# Side-chain swaps in an antibody Fv against an acyl carrier protein

A largely helical surface that mixes small apolar side chains with hydroxyls and carboxylates poses a chemical problem: a binder must cover its hydrophobic parts while compensating the polar groups for the water they lose. The site on the actinorhodin polyketide synthase acyl carrier protein from Catellatospora was of this kind. All structures and effects on binding were computed, not measured.

Target sequence: MSTMSEFTIEDVRRVLRDVAGASSVDLDGDISQTSFADLGYDSLALLETTARLQRDLSIKLPDDAVLAIRTPAQLIDLVGTARSVRS

Starting Fv: VH: EVQLVQSGAELKKPGESLKISCKASGYINLVVWMVWVRQMPGEGLEWMGSIYVVLSVTRYSLSFEGRVTFSVDKSTTTAYLQWSSLKVSDSAIYYCARKEDYLRKDSALDPWGQGTLVTVSS VL: DIVMTQSPSSLSASVGDRVTITCRASQSISNKLNWYQQKPGKAPKVLIYAASSRQSGIPSRFSGSGSGSHFTLTISSLQPEDFATYYCQEYSSKDSITFGQGTKVEIK

Computed backbone of the complex, before any changes:
């Protein structure tokens, strides 16, 4: 994926598969509305995921945004919107 | 459960500035869009634009870009709609509403604020 | 962008009548359509989302159907409390929202 292409559910799957502490949960289904907790990812794994995304995509996410996301759909919207306002 | 409470009715003269508010209370998630909707007397609902609360990113409809300003105070979860110079044609009811991310299957505008009546007359 | 056209603009009907309101999009919006009810002096309330899914608490006499560019809202047996204006609204893009012009339903 280029850094200028849309951030998608498949990108979320990729990052979640890479994050330490993730369980063997089937990520190939419709996970967009399933909470990260129900996917087996605790708050530490989510903090690692968002920190990695900020570095890899050269975006900044406010701490309160990182603490507020619950689902892949929210993460996609947050990341996509944050990328749309970069200069 | 989230509630949106809007500021009270306004009586203004042409040329005056105005800032009206929409405060979210209850369980608050900042990863939402706050939407502004105008309803002129006897007319339908008209989307003015939206603001993504957590990032303060704005999207204006073409009809309203340059004519109003949206802002948000995340610490109080309050969205604002602002005019620098009101016209008589701005007389209307103004609603705020919440929209969760657009990828949700059930992405309706819910809840809505109660509306703010703005009357601009000489 | 997308134009949403409702018909009829208004109608009069008796209690117990079946009422159908249509909404047409100028391009395909899949099932990304909501229906709202607005009573005089009140904020709109969502009835139907995703074209056909009834919002929690909405009576079963309200139903939605359609996909693509043609959608209907049906009230199977009109009640006195259904006097209101009904709006469709598309959400096919995160960058914009479009409402239909509304349909006023008056009870005879």
């Amino acid at each position: 994926m280029s850094t200028m292409s849309e951030f998608t559910i498949e990108d979320v799957r990729r990052v979640l598969r890479d994050v330490a502490g993730a369980s063997s949960v089937d990520l190939d289904g419709d996970i967009s509305q399933t909470s990260f907790a129900d996917l087996g990812y605790d708050s530490l794994a989510l903090l690692e995921t968002t920190a990695r995304l900020q570095r890899d995509l050269s975006i900044k996410l406010p701490d309160d945004a990182v603490l507020a996301i619950r689902t892949p759909a929210q993460l996609i919207d947050l990341v996509g919107t944050a990328r749309s306002v970069r200069s | 459960e989230v509630q949106l409470v809007q500021s009270g009715a306004e009586l203004k003269k042409p040329g005056e500035s105005l800032k009206i508010s929409c405060k979210a209370s209850g369980y608050i998630n900042l990863v939402v869009w706050m939407v502004w909707v105008r309803q002129m007397p006897g007319e339908g609902l008209e989307w003015m634009g939206s603001i993504y609360v957590v990032l303060s990113v704005t999207r204006y409809s073409l009809s309203f870009e340059g004519r109003v300003t949206f802002s948000v105070d995340k610490s109080t979860t309050t969205a604002y709609l602002q005019w620098s110079s009101l016209k008589v044609s701005d007389s209307a009811i103004y609603y705020c509403a919440r929209k969760e991310d657009y990828l949700r299957k059930d992405s309706a505008l819910d809840p809505w604020g109660q509306g703010t009546l703005v009357t601009v007359s000489s | 962008d997308i134009v949403m056209t409702q018909s009829p603009s208004s109608l009069s009907a008796s209690v117990g009548d079946r009422v159908t309101i249509t909404c047409r999009a100028s391009q395909s919006i899949s099932n990304k359509l909501n229906w709202y009810q607005q009573k005089p002096g009140k904020a709109p309330k969502v009835l139907i989302y995703a074209a056909s899914s009834r919002q929690s608490g909405i009576p079963s006499r309200f139903s939605g159907s359609g996909s693509g560019s043609h959608f209907t809202l049906t009230i199977s047996s009109l009640q006195p409390e259904d006097f209101a204006t009904y709006y469709c609204q598309e959400y096919s893009s995160k960058d914009s929202i479009t409402f239909g012009q509304g349909t006023k339903v008056e009870i005879k």

Numbering ran sequentially along each chain, and binder residues are marked VH or VL.

## VH Tyr52 to Val

The first trial put valine in place of VH Tyr52 in CDR-H2, which lay against target Asp77, Leu78 and Thr81 and hydrogen-bonded to the Leu78 backbone. The variant's predicted grip was looser, so the starting design remained the current lead. No reliable pose emerged, but valine was probably too short to cover the same surface.

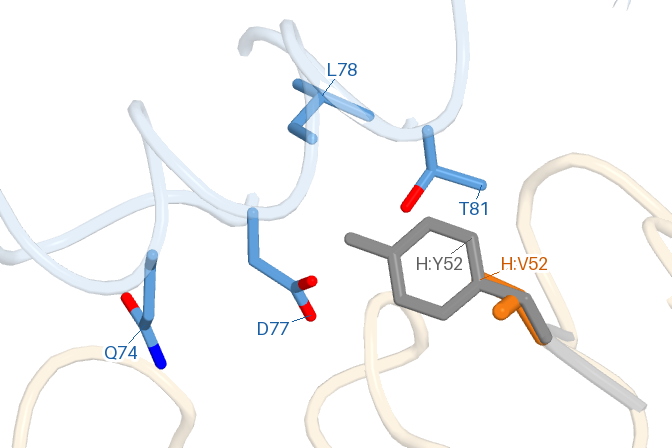
VH Tyr52 (gray) to Val (orange), overlaid on the earlier pose, with target Asp77, Leu78 and Thr81 (blue). These views use one predicted model apiece and draw its polar contacts as dashes; only those that persist from model to model count as bonds in the text.

## VH Val54 to Leu

VH Val54, resting on target Ala65, became leucine. Under this swap, computed affinity went down. The complex could not be placed with confidence, though there may have been little room for a longer side chain.

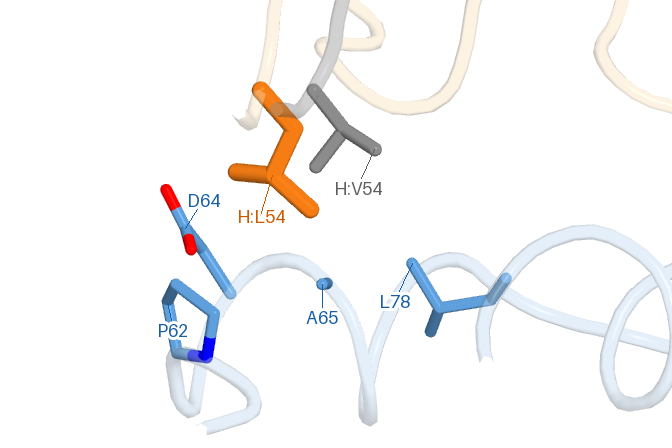
VH Val54 to Leu, with target Pro62, Asp64 and Ala65.

## VH Tyr52 to Phe, VH Asp101 to Asn, VL Asp95 to Trp

VH Tyr52 shed the hydroxyl that bonded to target Leu78. VH Asp101 in CDR-H3, against target Asp77, became asparagine, and VL Asp95 in CDR-L3, without a stable partner, became tryptophan. With these in the sequence, predicted affinity was higher, and the variant became the current lead.

VH Phe52 kept the ring's packing without the hydrogen bond. VH Asn101 hydrogen-bonded to target Asp77 and the Ala73 backbone, while VL Trp95 covered target Thr81 and Ser84. Relief of carboxylate repulsion and added packing were both plausible causes, but could not be separated.

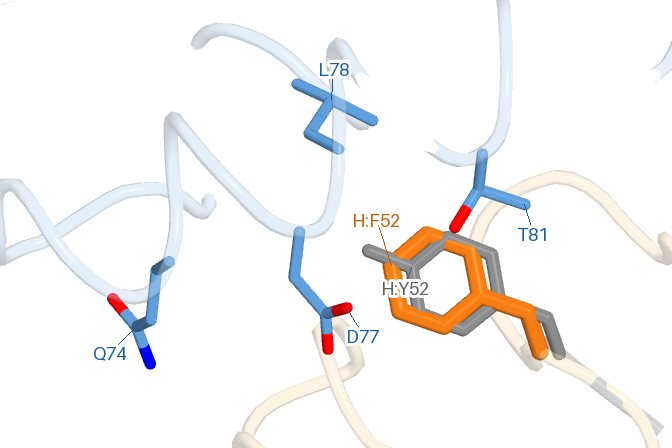
VH Tyr52 to Phe, with target Asp77, Leu78 and Thr81.

## VH Asn101 to Val, VH Tyr102 to Ala, VL Lys94 to His

Valine replaced the hydrogen-bonding VH Asn101, while alanine and histidine replaced VH Tyr102 and VL Lys94, which only grazed the target around Asp77. The modelled grip was looser than the current lead's. VL His94 and the VH Ala102 backbone bonded to target Asp77, but apparently did not compensate for what was removed, including the amide's bonds.

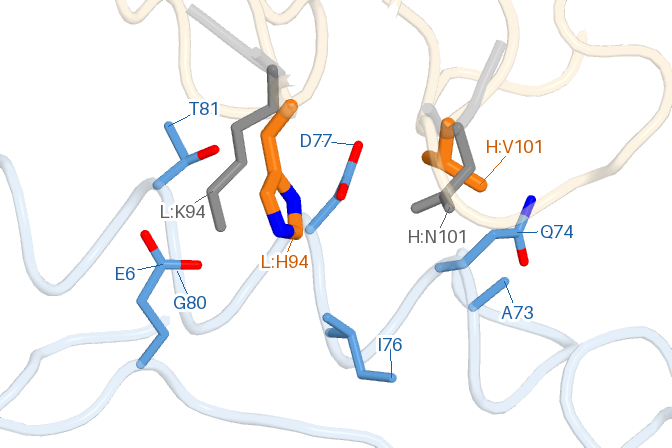
VH Asn101 to Val and VL Lys94 to His, with target Ala73 and Asp77.

## VH Phe52 to Pro, Leu55 to Pro, Arg59 to Ser

Prolines replaced the VH Phe52 ring and VH Leu55, which sat among target Pro62, Leu78, Thr81 and Ala82. VH Arg59, bonded to target Ser84, became serine. Predicted affinity went down sharply, and no dependable pose remained. The prolines may have distorted CDR-H2 as well as reducing its packing.

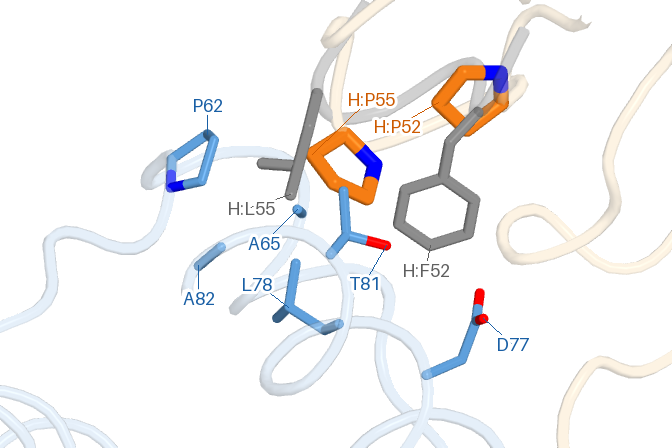
VH Leu55 to Pro and Phe52 to Pro, with target Pro62, Leu78 and Thr81.

## VH Phe52 to Tyr, Val54 to Trp, Val57 to Ala

VH Phe52 reverted to tyrosine, VH Val54 on target Ala65 became tryptophan, and VH Val57 on target Thr81 and Val85 became alanine. Once these were in place, expected affinity was far lower. The geometry was uncertain, but crowding at VH position 54 would agree with the leucine result.

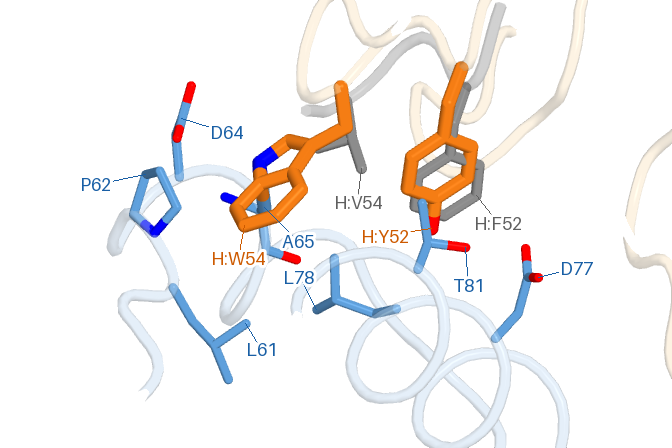
VH Val54 to Trp and Phe52 to Tyr, with target Ala65, Asp77 and Leu78.

## VH Leu103 to Arg

Arginine replaced VH Leu103, a CDR-H3 contact with target Ile76. The predicted grip was about as tight as before, and the swap was not retained. The arginine lay against target Gln33, but VH Arg104 lost its packing there, as did VH Asn101 on target Ala73, suggesting an even exchange.

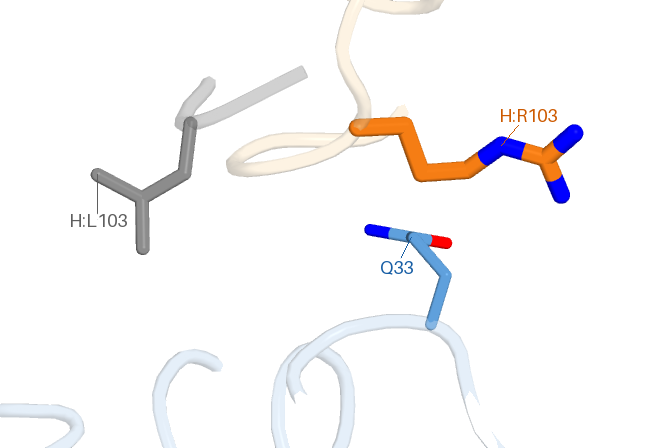
VH Leu103 to Arg, with target Gln33 and the earlier binder overlaid on the new pose.

## VH Asn101 to Asp, VL Trp95 to Asp, VL Ile97 to Leu

Aspartates returned in place of VH Asn101, on target Ala73 and Asp77, and VL Trp95, on target Thr81 and Ser84. VL Ile97, with no lasting contact, became leucine. Computed affinity went down. VH Asp101 merely brushed target Asp77 and neither VL replacement engaged, consistent with this acidic site favoring the amide, the indole or both.

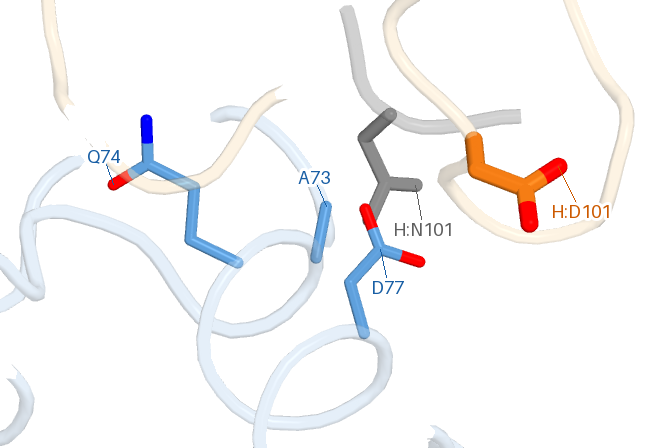
VH Asn101 to Asp, with target Ala73, Gln74 and Asp77.

## VH Val31 to Tyr, Val54 to Ile, Asn101 to Trp

VH Val31 in CDR-H1, touching target Ala68 and Gln74, became tyrosine. VH Val54, on target Ala65, became isoleucine, and VH Asn101, on target Asp77, became tryptophan. Predicted affinity was then much lower, with no trustworthy pose. Every swap added bulk, so crowding was a reasonable guess.

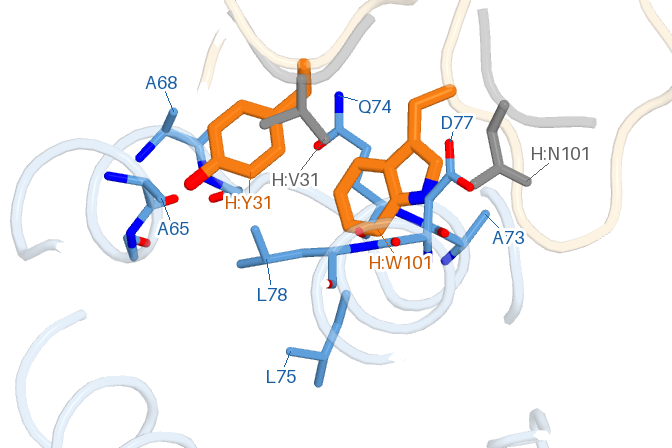
VH Asn101 to Trp and Val31 to Tyr, overlaid on the earlier pose, with target Ala68, Gln74 and Asp77.

## VH Tyr27 to Asp, Leu55 to Glu, Tyr102 to Asp

Aspartates replaced VH Tyr27, which skimmed target Arg70, and VH Tyr102, which skimmed target Glu6 and Asp77. Glutamate replaced VH Leu55 in the patch around target Leu78. The modelled grip was far looser, and the pose unresolved. Burying a carboxylate and adding negative charge near an acidic surface could both have been costly.

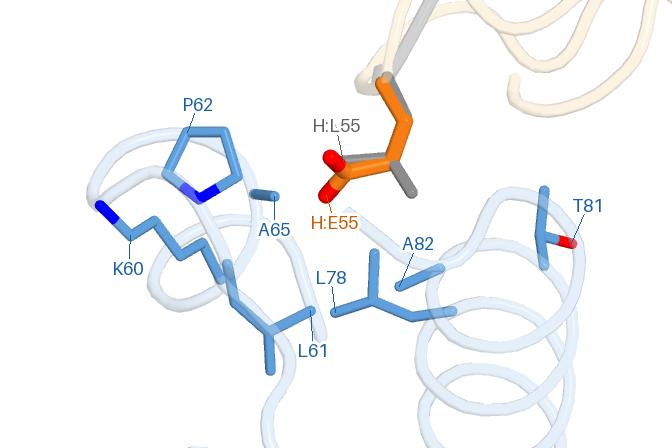
VH Leu55 to Glu, overlaid on the earlier pose, with target Pro62, Leu78 and Ala82.

## VH Asn29 to Leu, Val31 to Thr, Asn101 to Tyr

VH Asn29, bonded to the target Ala68 backbone, became leucine, and VH Val31, against the same alanine, became threonine. VH Asn101, bonded to target Ala73 and Asp77, became tyrosine. Expected affinity fell steeply. No contacts could be assigned, though the loss of hydrogen-bonding amides or the tyrosine's bulk may have contributed.

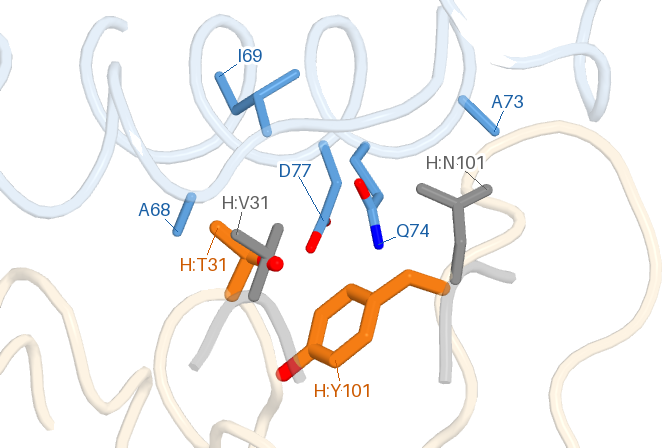
VH Asn101 to Tyr and Val31 to Thr, with target Ala68, Ala73 and Asp77.

## VH Trp33 to Val, VH Arg59 to Gln, VL Trp95 to Tyr

Valine, glutamine and tyrosine replaced VH Trp33, VH Arg59 and VL Trp95, which between them contacted target Thr81 and Ser84. With these swaps, computed affinity was far lower. The pose was unreliable, but the smaller side chains probably left that helical turn poorly covered.

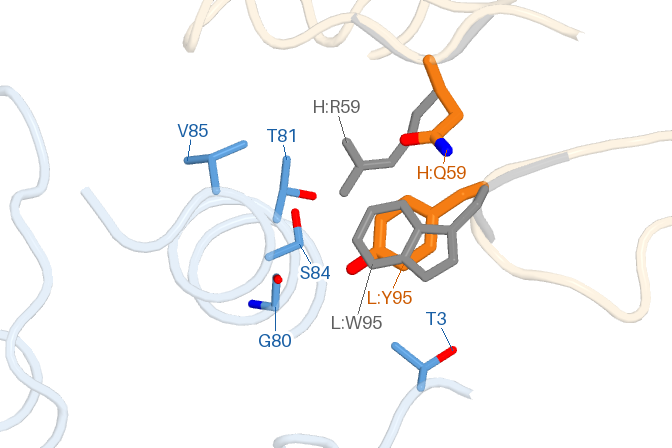
VL Trp95 to Tyr and VH Arg59 to Gln, overlaid on the earlier pose, with target Thr81 and Ser84.

## VH Phe52 to His, VH Leu103 to Ile, VL Lys94 to Leu

VH Phe52, over target Leu78, became histidine, VH Leu103, on target Ile76, became isoleucine, and VL Lys94, near target Asp77, became leucine. The predicted grip was much looser, with no settled pose. A more polar ring and the loss of a positive charge were both possible causes.

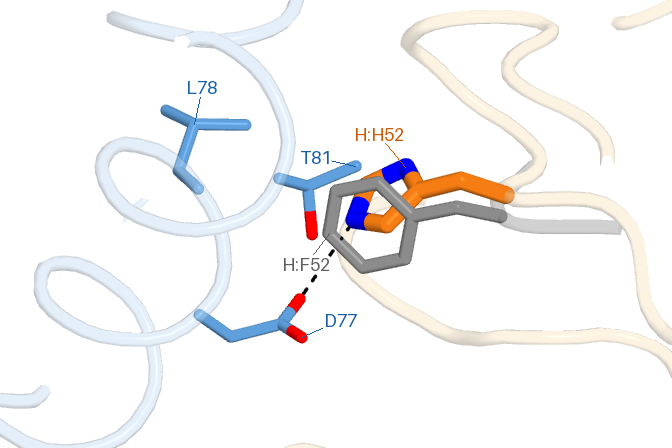
VH Phe52 to His, with target Asp77, Leu78 and Thr81.

## VH Leu30 to Met

Methionine replaced VH Leu30, a CDR-H1 residue with no consistent target contact. Under this swap, predicted affinity went up, and the variant became the current lead. The flexible, unbranched side chain just reached target Asp64 and Ala68, contacts too faint to explain the gain fully.

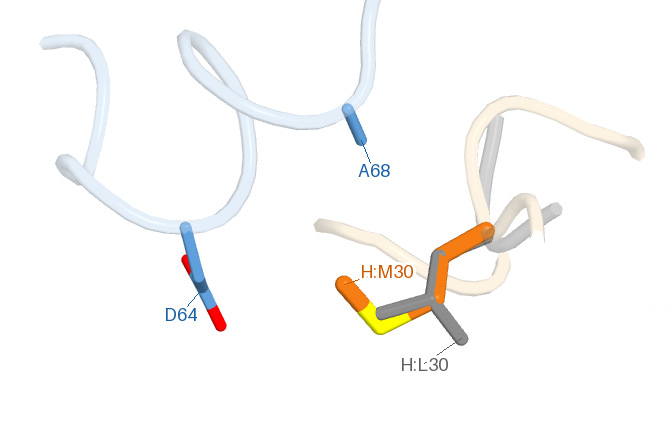
VH Leu30 to Met, with target Asp64 and Ala68.

## VH Ile28 to Thr, Asn29 to Phe, Leu103 to Arg

VH Ile28, without a regular partner, became threonine. VH Asn29, bonded to target Ala68 and Gln74, became phenylalanine, and VH Leu103, on target Ile76, became arginine. Once these were in the sequence, modelled affinity was higher, and all were carried forward.

Neither new CDR-H1 residue engaged steadily, and VH Arg103 met target Gln33. VH Met30 settled on target Ala68, and VH Tyr102 on target Ala73 and Ile76, while VH Asn101 left that alanine and VH Arg104 lost its bond to target Gln33. Since the arginine alone had been neutral earlier, the gain may have reflected a joint adjustment of the loops.

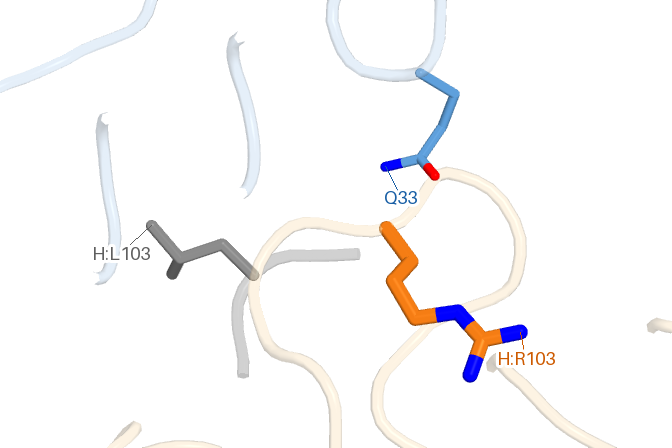
VH Leu103 to Arg, with target Gln33 and the preceding binder overlaid on the new pose.

## VL Lys94 to Phe

Phenylalanine replaced VL Lys94, which in the current lead formed a salt bridge with target Asp77 and hydrogen bonds to its backbone and to target Thr81. The predicted grip was far looser. The ring lay on target Gly80, and VH Trp33 and VH Asn101 lost their bonds to target Asp77, suggesting that the lysine supported a wider polar network.

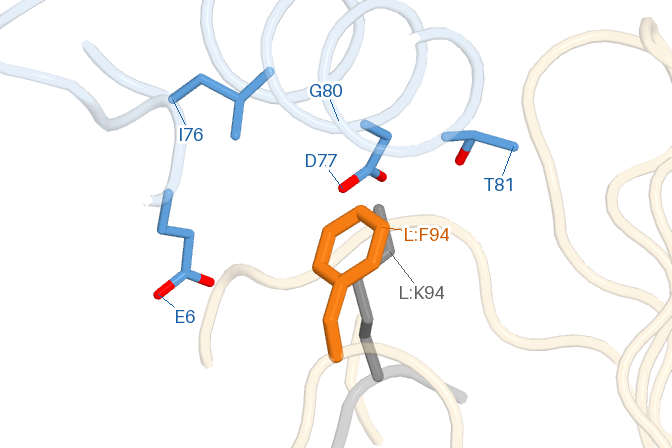
VL Lys94 to Phe, with target Asp77, Gly80 and Thr81.

## VH Arg103 to Val, VH Arg104 to Lys, VL Lys94 to Arg

VH Arg103, on target Gln33, became valine. VH Arg104 and VL Lys94, salt-bridged to target Asp30 and Asp77 respectively, became lysine and arginine. Computed affinity went down.

The salt bridges survived, VH Val103 touched target Ser32 and Gln33, and some contacts formed elsewhere. However, VL Arg94 lacked the lysine's hydrogen bonds, and VH Trp33 and VH Asn101 again lost theirs to target Asp77. Charge alone seemed insufficient, although no swap was isolated.

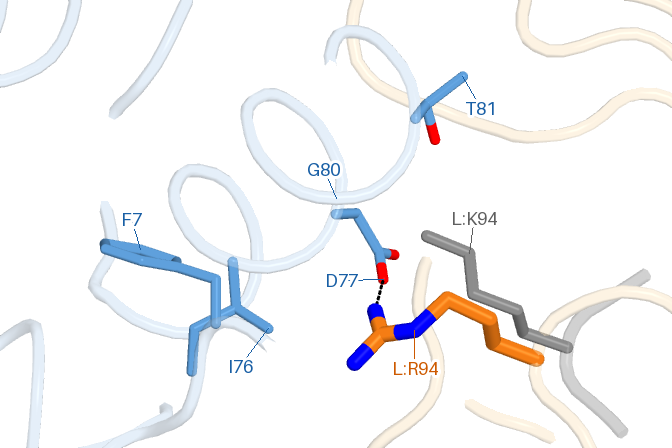
VL Lys94 to Arg, with target Asp77, Gly80 and Thr81.

## The resulting design and the target's preferences

The best design combined VH Ile28 to Thr, Asn29 to Phe, Leu30 to Met, Tyr52 to Phe, Asp101 to Asn and Leu103 to Arg with VL Asp95 to Trp. Its predicted binding was far stronger than that of the starting Fv, with moderate confidence in the interface.

Final Fv: VH: EVQLVQSGAELKKPGESLKISCKASGYTFMVVWMVWVRQMPGEGLEWMGSIFVVLSVTRYSLSFEGRVTFSVDKSTTTAYLQWSSLKVSDSAIYYCARKENYRRKDSALDPWGQGTLVTVSS VL: DIVMTQSPSSLSASVGDRVTITCRASQSISNKLNWYQQKPGKAPKVLIYAASSRQSGIPSRFSGSGSGSHFTLTISSLQPEDFATYYCQEYSSKWSITFGQGTKVEIK

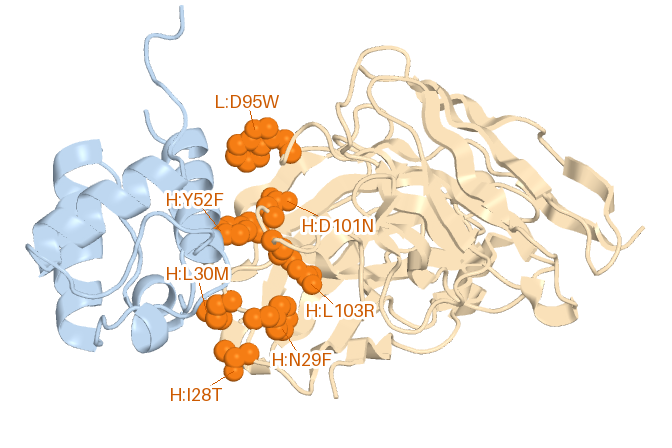
The final complex, with the target pale blue, the binder pale orange and the changed side chains as orange spheres.

The predictions favored surrounding target Asp77 with hydrogen-bond donors: VL Lys94, VH Asn101 and VH Trp33. Beside them, target Leu78, Thr81 and Ser84 were best covered by an aromatic ring at VH 52, leucine at VH 55 and tryptophan at VL 95. Compact valines at VH 31, 54 and 57 and a flexible methionine at VH 30 completed the packing, while VH Tyr102 covered target Ala73 and Ile76 and VH Arg104 paired with target Asp30.

Single swaps supported the preferences at VH 30, 52 and 54 and VL 94, whereas the rest were inferred from grouped swaps and modelled contacts. The predictions disfavored new carboxylates facing the site, prolines in CDR-H2, extra bulk at VH 54 or 101, and replacement of the lysine at VL 94.